Mutations of a minibinder against a DAC domain-containing protein

The target was a DAC domain-containing protein from Pseudomonadota.

Target sequence: MLTHRSEQLRKILESARAHIPENEFCGIGVVLYLIYDGLPVLPLCSYQEFQKGSSLAEQLAQASLFSNPCHDGFHLISDEFQLTHTNQYLAPPLPSNTSVYSRSKETCGARYMSAQIGSLLPMVSYTGILSDKEGVVIFEDGIEIK

Starting binder sequence: NEEKVTVEVDHEGRLVLRFQVTVPEEAVATLRGMKEHLRESARRIRAQLRAEGHSPALIDEVTQRALVAVLQEALPAQERYRRAAAARA

Folding the sequences together gives this model.
């Protein structure tokens, strides 16, 4: 039961991948938040509209296309699994104790680091990324979960 | 420990929310405990409002306002806990 929401987020990311042509895939970053107020985000792009009736996975895919100039931002998903914001610059403050996040990888990209640290925020349930190298990675409180 | 929300609409059509915030000690001891409390509060509040027949949009707005209040109450308590734990180290 406790992992149901993280499994739902994982499935959504996997489904979103299927909607992105190989030449347009450059990764996906998401934040599943409990509370929007106070999230350390800034819009990278102007407003984006989605086709009526599109699924969350289709919306995430459209926001993440390489041809989208702000494709490397994070998409914000509400506690009810609605896409509320796309292509946000996620800049969580560094934790006062850097030992609370994984250092199992010698090098990791900025998106991976931002997602990991962002999952430490009290108003965030999970963060997730999808990349060629790692596949889907879900973070809870600074830790990758399976 | 129940977080019940009373939703009223004034004569100008504005939402008036009343609720009591309760933050248990286990919710201030760890980040996970606080998030679990927020998730449980959201579930309880949504279930209550759904049973009262409110629209999905209203339920979401009220729940967000309630969780902000819970978080605002919990953060100062968590800070006191962390300072006390650091002093014991």
């Amino acid at each position: 039961m406790l992992t149901h929401r993280s499994e739902q987020l994982r499935k959504i990311l996997e489904s979103a991948r299927a909607h992105i042509p190989e030449n347009e895939f450059c990764g996906i970053g998401v934040v599943l938040y409990l509370i929007y107020d106070g999230l350390p985000v800034l819009p990278l792009c102007s407003y984006q509209e989605f086709q009526k009736g599109s699924s969350l996975a289709e919306q995430l895919a459209q926001a993440s296309l390489f041809s989208n100039p702000c494709h490397d931002g994070f998409h914000l998903i509400s506690d009810e699994f609605q896409l509320t914001h796309t292509n946000q610059y996620l800049a969580p403050p560094l934790p006062s104790n850097t030992s609370v996040y994984s250092r199992s990888k010698e090098t990791c990209g900025a998106r991976y680091m931002s997602a990991q640290i962002g999952s430490l925020l009290p108003m965030v349930s999970y963060t997730g990324i999808l990349s060629d190298k790692e596949g889907v990675v879900i973070f809870e409180d600074g830790i990758e979960i399976k | 420990n129940e977080e019940k929300v009373t939703v009223e609409v004034d004569h100008e059509g504005r939402l008036v929310l009343r609720f009591q915030v309760t933050v248990p000690e286990e919710a201030v001891a760890t980040l996970r405990g606080m998030k679990e409390h927020l998730r449980e509060s959201a579930r309880r509040i949504r279930a209550q409002l759904r049973a009262e027949g409110h629209s999905p949009a209203l339920i979401d707005e009220v729940t967000q306002r309630a969780l902000v209040a819970v978080l605002q109450e919990a953060l100062p308590a968590q800070e006191r806990y962390r300072r006390a734990a650091a002093a014991r180290a």

All structures and outcomes here were predicted by computation, and none was measured in a laboratory.

The first design carried L38E. Leu38, on the binder's second helix, had rested against target Leu34. Predicted affinity was far lower than for the starting design. No reliable binding mode emerged, possibly because a charged carboxylate is costly to bury beside a leucine.

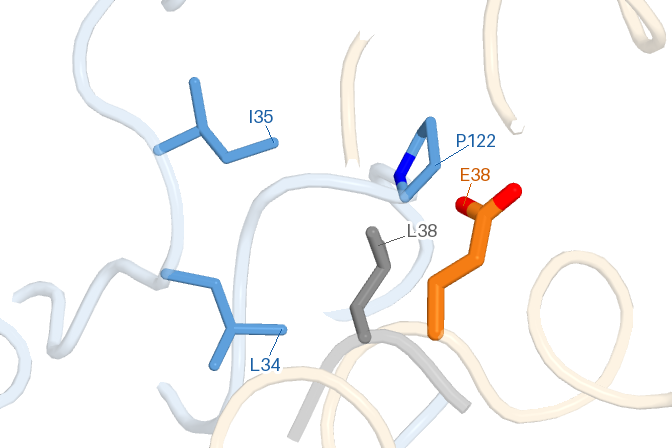
L38E overlaid on the earlier pose near target Leu34, Ile35 and Pro122, with the old side chain gray, the new one orange and target residues blue. Each close-up shows one of several predicted models, with close polar atoms joined by dashes; the description keeps to bonds found in a majority of the models.

The next design combined L31G, K35P and L38Q on the same helix. Leu31 had contacted target Leu120, Pro122 and Asp141, and Leu38 target Leu34. Lys35 had hydrogen-bonded to the target backbone at Ser119, Leu121 and Val124, lain against Pro122 and formed a salt bridge with Asp141. Predicted binding was greatly reduced, and the binder could not be placed with confidence. Lost side-chain contacts and the helix-weakening tendencies of glycine and proline may all have contributed.

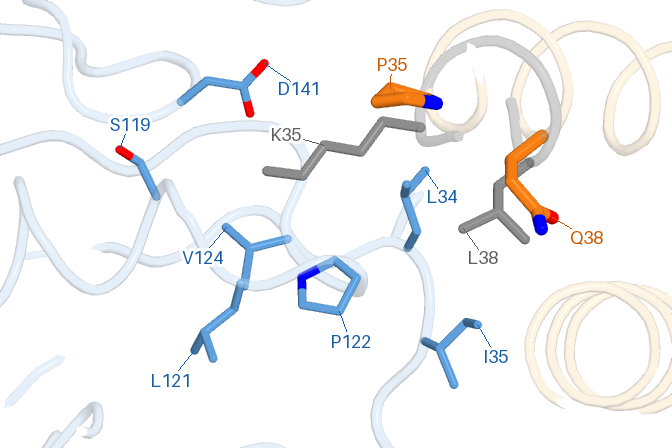
K35P and L38Q overlaid on the earlier pose near target Leu34, Pro122 and Asp141.

K35Y, R39K and R46M were then made together. Besides Lys35, these replaced Arg39, which lay against target Leu34, and Arg46, which paired with target Asp79 and Glu80. The result was a large predicted loss, with no dependable pose. Removing positive charges that faced acidic residues was a plausible cause, though no single mutation could be blamed.

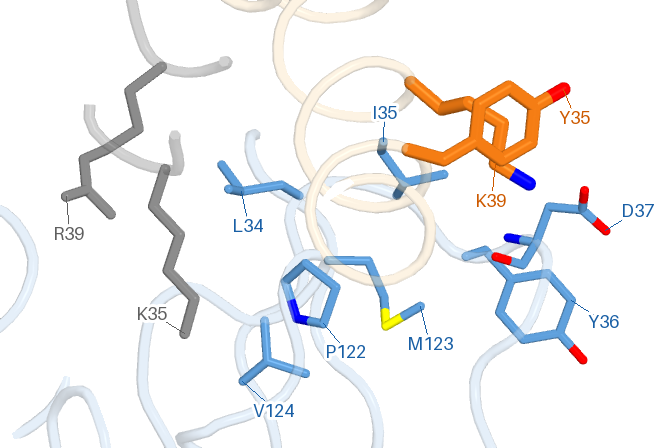
K35Y and R39K overlaid on the earlier pose near target Leu34, Pro122 and Val124.

K35H altered only the lysine that bound the target backbone and Asp141. This design fell far behind in the prediction, and its placement was uncertain. Histidine, shorter and mostly neutral, probably could not stand in for an ammonium group that donates hydrogen bonds in several directions.

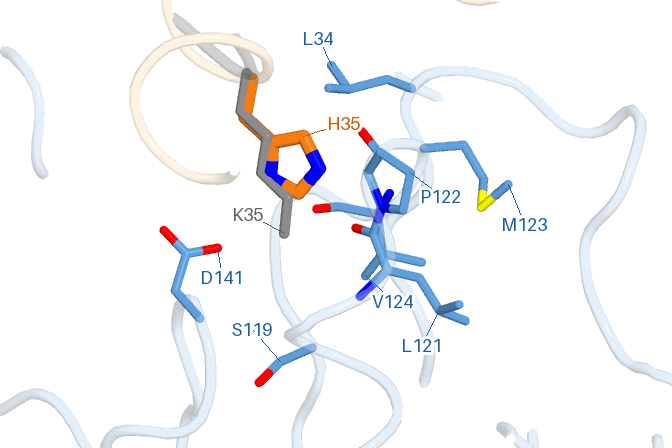
K35H overlaid on the earlier pose near target Ser119, Leu121, Val124 and Asp141.

On the binder's third helix, Q64F replaced a glutamine hydrogen-bonded to the backbone of target Leu34 and Tyr36. Predicted affinity was much lower, and no convincing complex formed. A phenyl ring cannot make those bonds and may have left the backbone groups without partners.

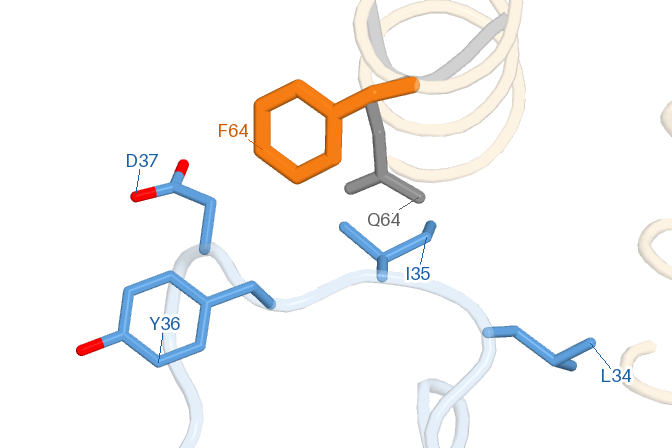
Q64F overlaid on the earlier pose near target Leu34, Ile35 and Tyr36.

Further along that helix, L71Y replaced a leucine touching target Ile35 and Pro122. The mutation brought a large predicted gain and was carried forward in the best design so far. Tyr71 kept the same partners. Its broad ring may have covered this nonpolar patch more fully, as aromatic rings often sit well against proline.

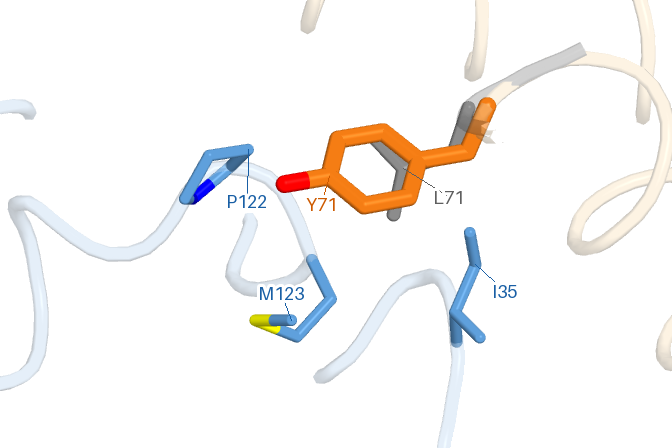
L71Y with target Ile35, Pro122 and Met123.

L31W enlarged the binder residue lying against target Leu120, Pro122 and Asp141. It underperformed the L71Y design in silico by a wide margin. Trp31 touched target Pro93, Leu120, Leu121 and Pro122, while binder Met34, Arg39 and Asp60 gained contacts with target Pro122, the Ser125 backbone and Glu80, respectively. Binder Tyr71, however, lost Pro122, suggesting that the bulky indole disturbed better packing nearby.

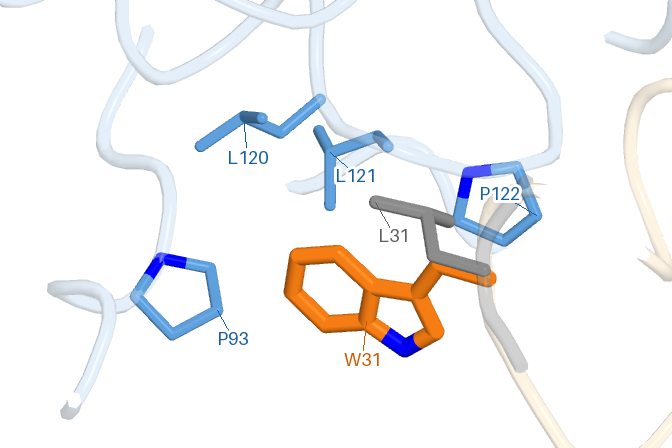
L31W with target Pro93, Leu120, Leu121 and Pro122, the old binder overlaid on the new pose.

A42M lengthened a second-helix alanine that only grazed target Asp79. Predicted binding was sharply reduced. Met42 reached target Leu34, but the binder adopted a different pose, perhaps because the original one left too little room.

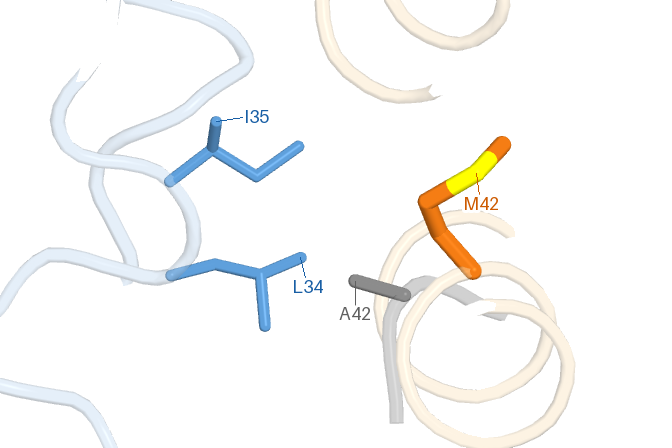
A42M with target Leu34 and Ile35, the old binder overlaid on the new pose.

R32L replaced a second-helix arginine that formed a salt bridge with target Glu140. A large predicted loss followed. Leu32 scarcely reached target Glu140 and Asp141, and a new hydrogen bond from binder Arg39 to the target Ser125 backbone did not compensate. A nonpolar side chain probably suited this acidic patch poorly.

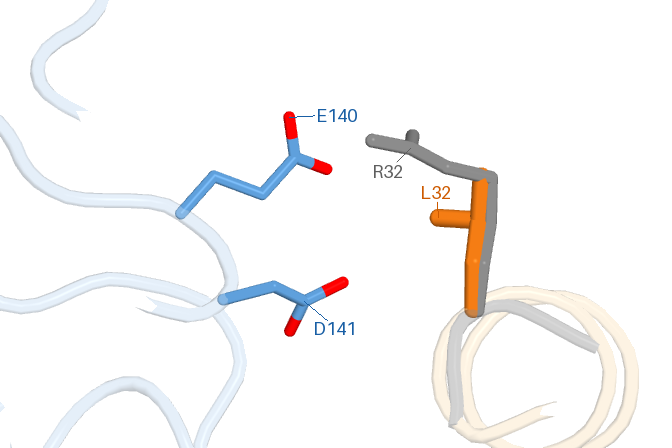
R32L with target Glu140 and Asp141.

With L31N, the leucine against target Leu120, Pro122 and Asp141 became a polar residue. Predicted affinity was lower. Asn31 hydrogen-bonded to the backbone of target Leu120 but gave up the packing. Together with the tryptophan result, this suggested a preference for a medium-sized hydrophobic side chain.

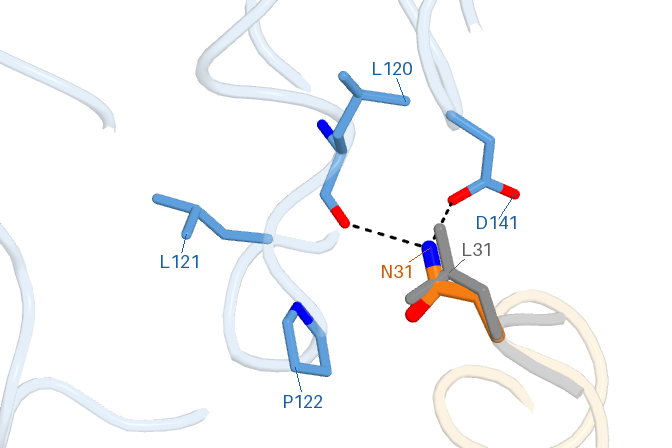
L31N with target Leu120, Pro122 and Asp141.

R46Y replaced an arginine that, in the best design so far, lay against target Glu80 and formed a salt bridge with it. The design came out far behind in the prediction and had no reliable pose. Neutral tyrosine presumably could not replace the charge pairing.

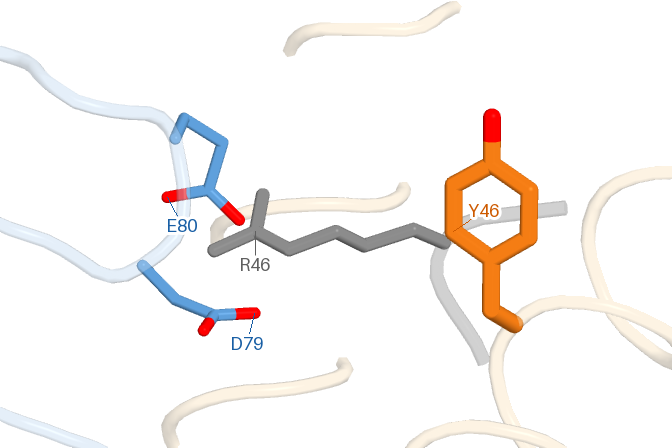
R46Y with target Asp79 and Glu80.

R32K exchanged the arginine paired with target Glu140 for lysine. Predicted binding was essentially unchanged, and arginine was retained. Lys32 lacked the salt bridge and only brushed target Asp141, so a positive charge near these acids may have mattered more than the specific pairing.

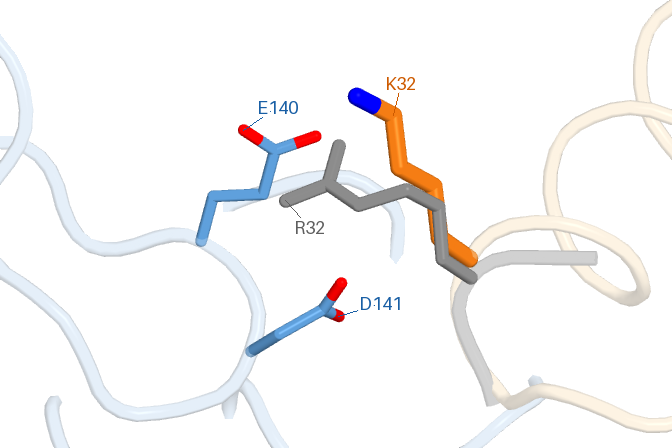
R32K with target Glu140 and Asp141.

Another design joined L38I, R39K and A42L. In the best design so far, Leu38 contacted target Leu34 and Ile35, Arg39 lay against Leu34 and hydrogen-bonded to Ser125, and Ala42 grazed Asp79. Predicted affinity was far lower. The pose changed, leaving Ile38 without a stable contact and Leu42 only just reaching target Leu34. Lys39 kept Leu34 and bonded to the target Val124 backbone. Crowding at position 42 would agree with the A42M result, but the other mutations may have contributed.

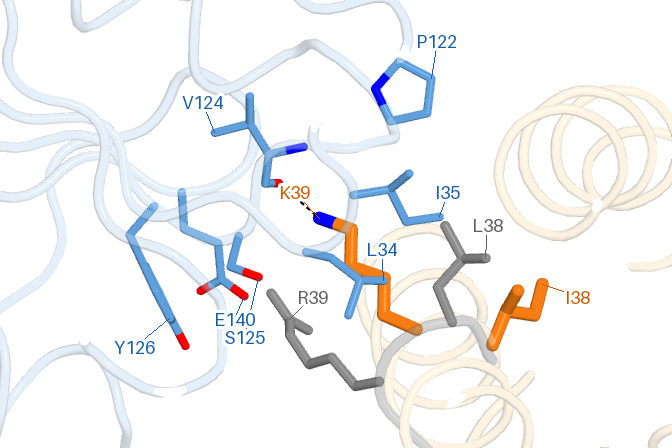
R39K and L38I with target Leu34, Ile35, Val124 and Ser125.

R32M placed methionine where arginine had paired with target Glu140. This design underperformed in silico. Met32 made only marginal contact with target Glu140 and Asp141. Both neutral replacements had thus fared worse while lysine had not, which pointed to charge as the useful property.

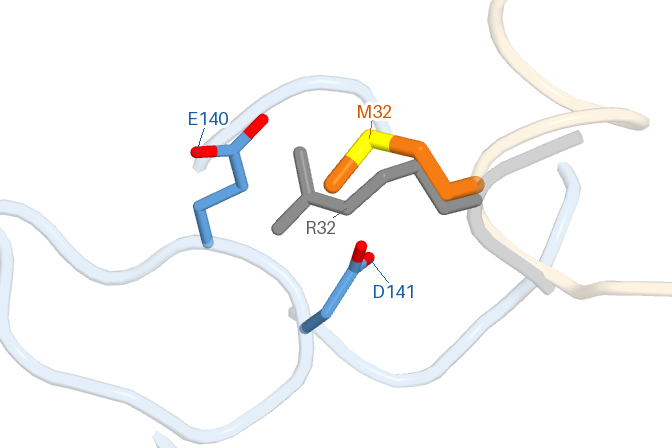
R32M with target Glu140 and Asp141.

E40D, R50G and D60F were introduced together. On the second helix, Glu40 had no persistent target contact and Arg50 formed a salt bridge with target Glu80, which Asp60 on the third helix grazed. Predicted binding was improved, and all three mutations entered the best design so far. Asp40 and Gly50 made no lasting contacts, whereas Phe60 rested against target Ser78. New packing and the removal of a negative charge near Glu80 may have outweighed the lost salt bridge, but the individual effects were not separated.

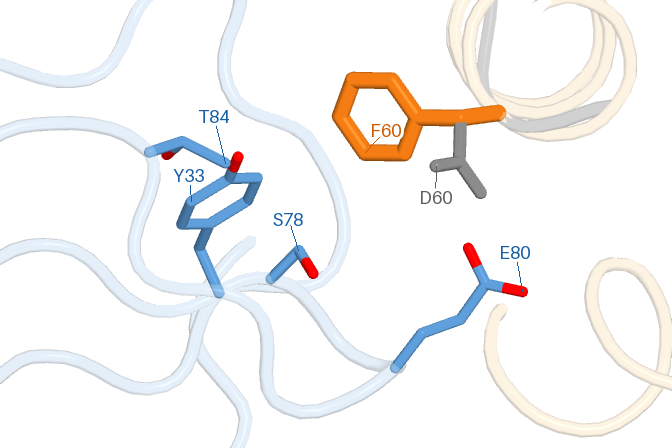
D60F with target Tyr33, Ser78, Glu80 and Thr84.

A42M, F60D and V68Y were applied to that design. Ala42 had grazed target Asp79, Phe60 had contacted Ser78, and third-helix Val68 had lightly touched Ile35 and Asp37. The combination produced a large predicted loss, with no trustworthy pose. A42M had already been unfavorable alone, so this said little about the other mutations.

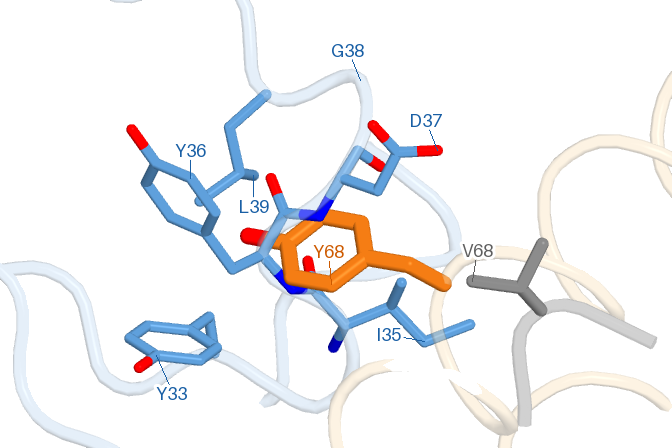
V68Y overlaid on the earlier pose near target Ile35, Tyr36 and Asp37.

E12G replaced a glutamate in a binder loop that had no steady contact with the target. The design came out ahead in the prediction, and the mutation was kept. Gly12 made no steady contact either, so the interface contacts did not explain the gain.

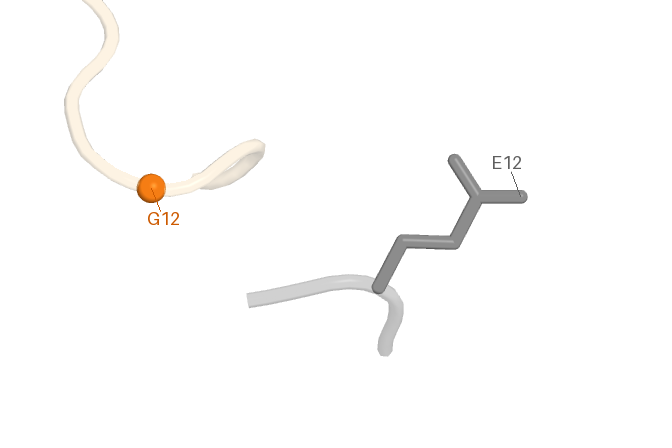
E12G, with the old binder overlaid on the new pose and no target residue close enough to draw.

The best design overall carried E12G, E40D, R50G, D60F and L71Y. It far outperformed the starting design in silico, and its interface was predicted with confidence.

Final binder sequence: NEEKVTVEVDHGGRLVLRFQVTVPEEAVATLRGMKEHLRDSARRIRAQLGAEGHSPALIFEVTQRALVAVYQEALPAQERYRRAAAARA

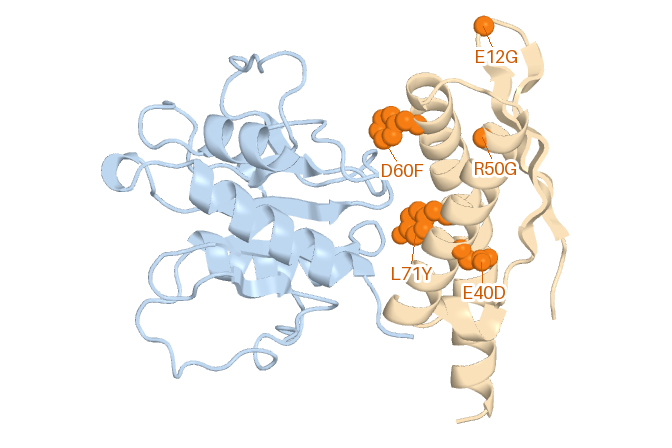
The final complex, with the target pale blue, the binder pale orange and side chains that differ from the start shown as orange spheres.

Overall, the predictions favored hydrophobic cover for target Leu34, Ile35, Leu120 and Pro122, supplied by binder Leu31, Leu38, Leu67 and an aromatic Tyr71. They favored Lys35 and Gln64 for hydrogen bonds to the target backbone, and positive charges at binder positions 32, 35 and 46 facing target Glu140, Asp141 and the Asp79–Glu80 pair. Binder Arg39 against target Leu34 and Ser125, and Phe60 against Ser78, also belonged to the preferred interface, though neither was tested alone. The predictions disfavored enlarging Ala42, placing a bulky or polar residue at position 31, putting a negative charge at 38, and removing the positive charges at 32, 35 and 46 or the amide at 64.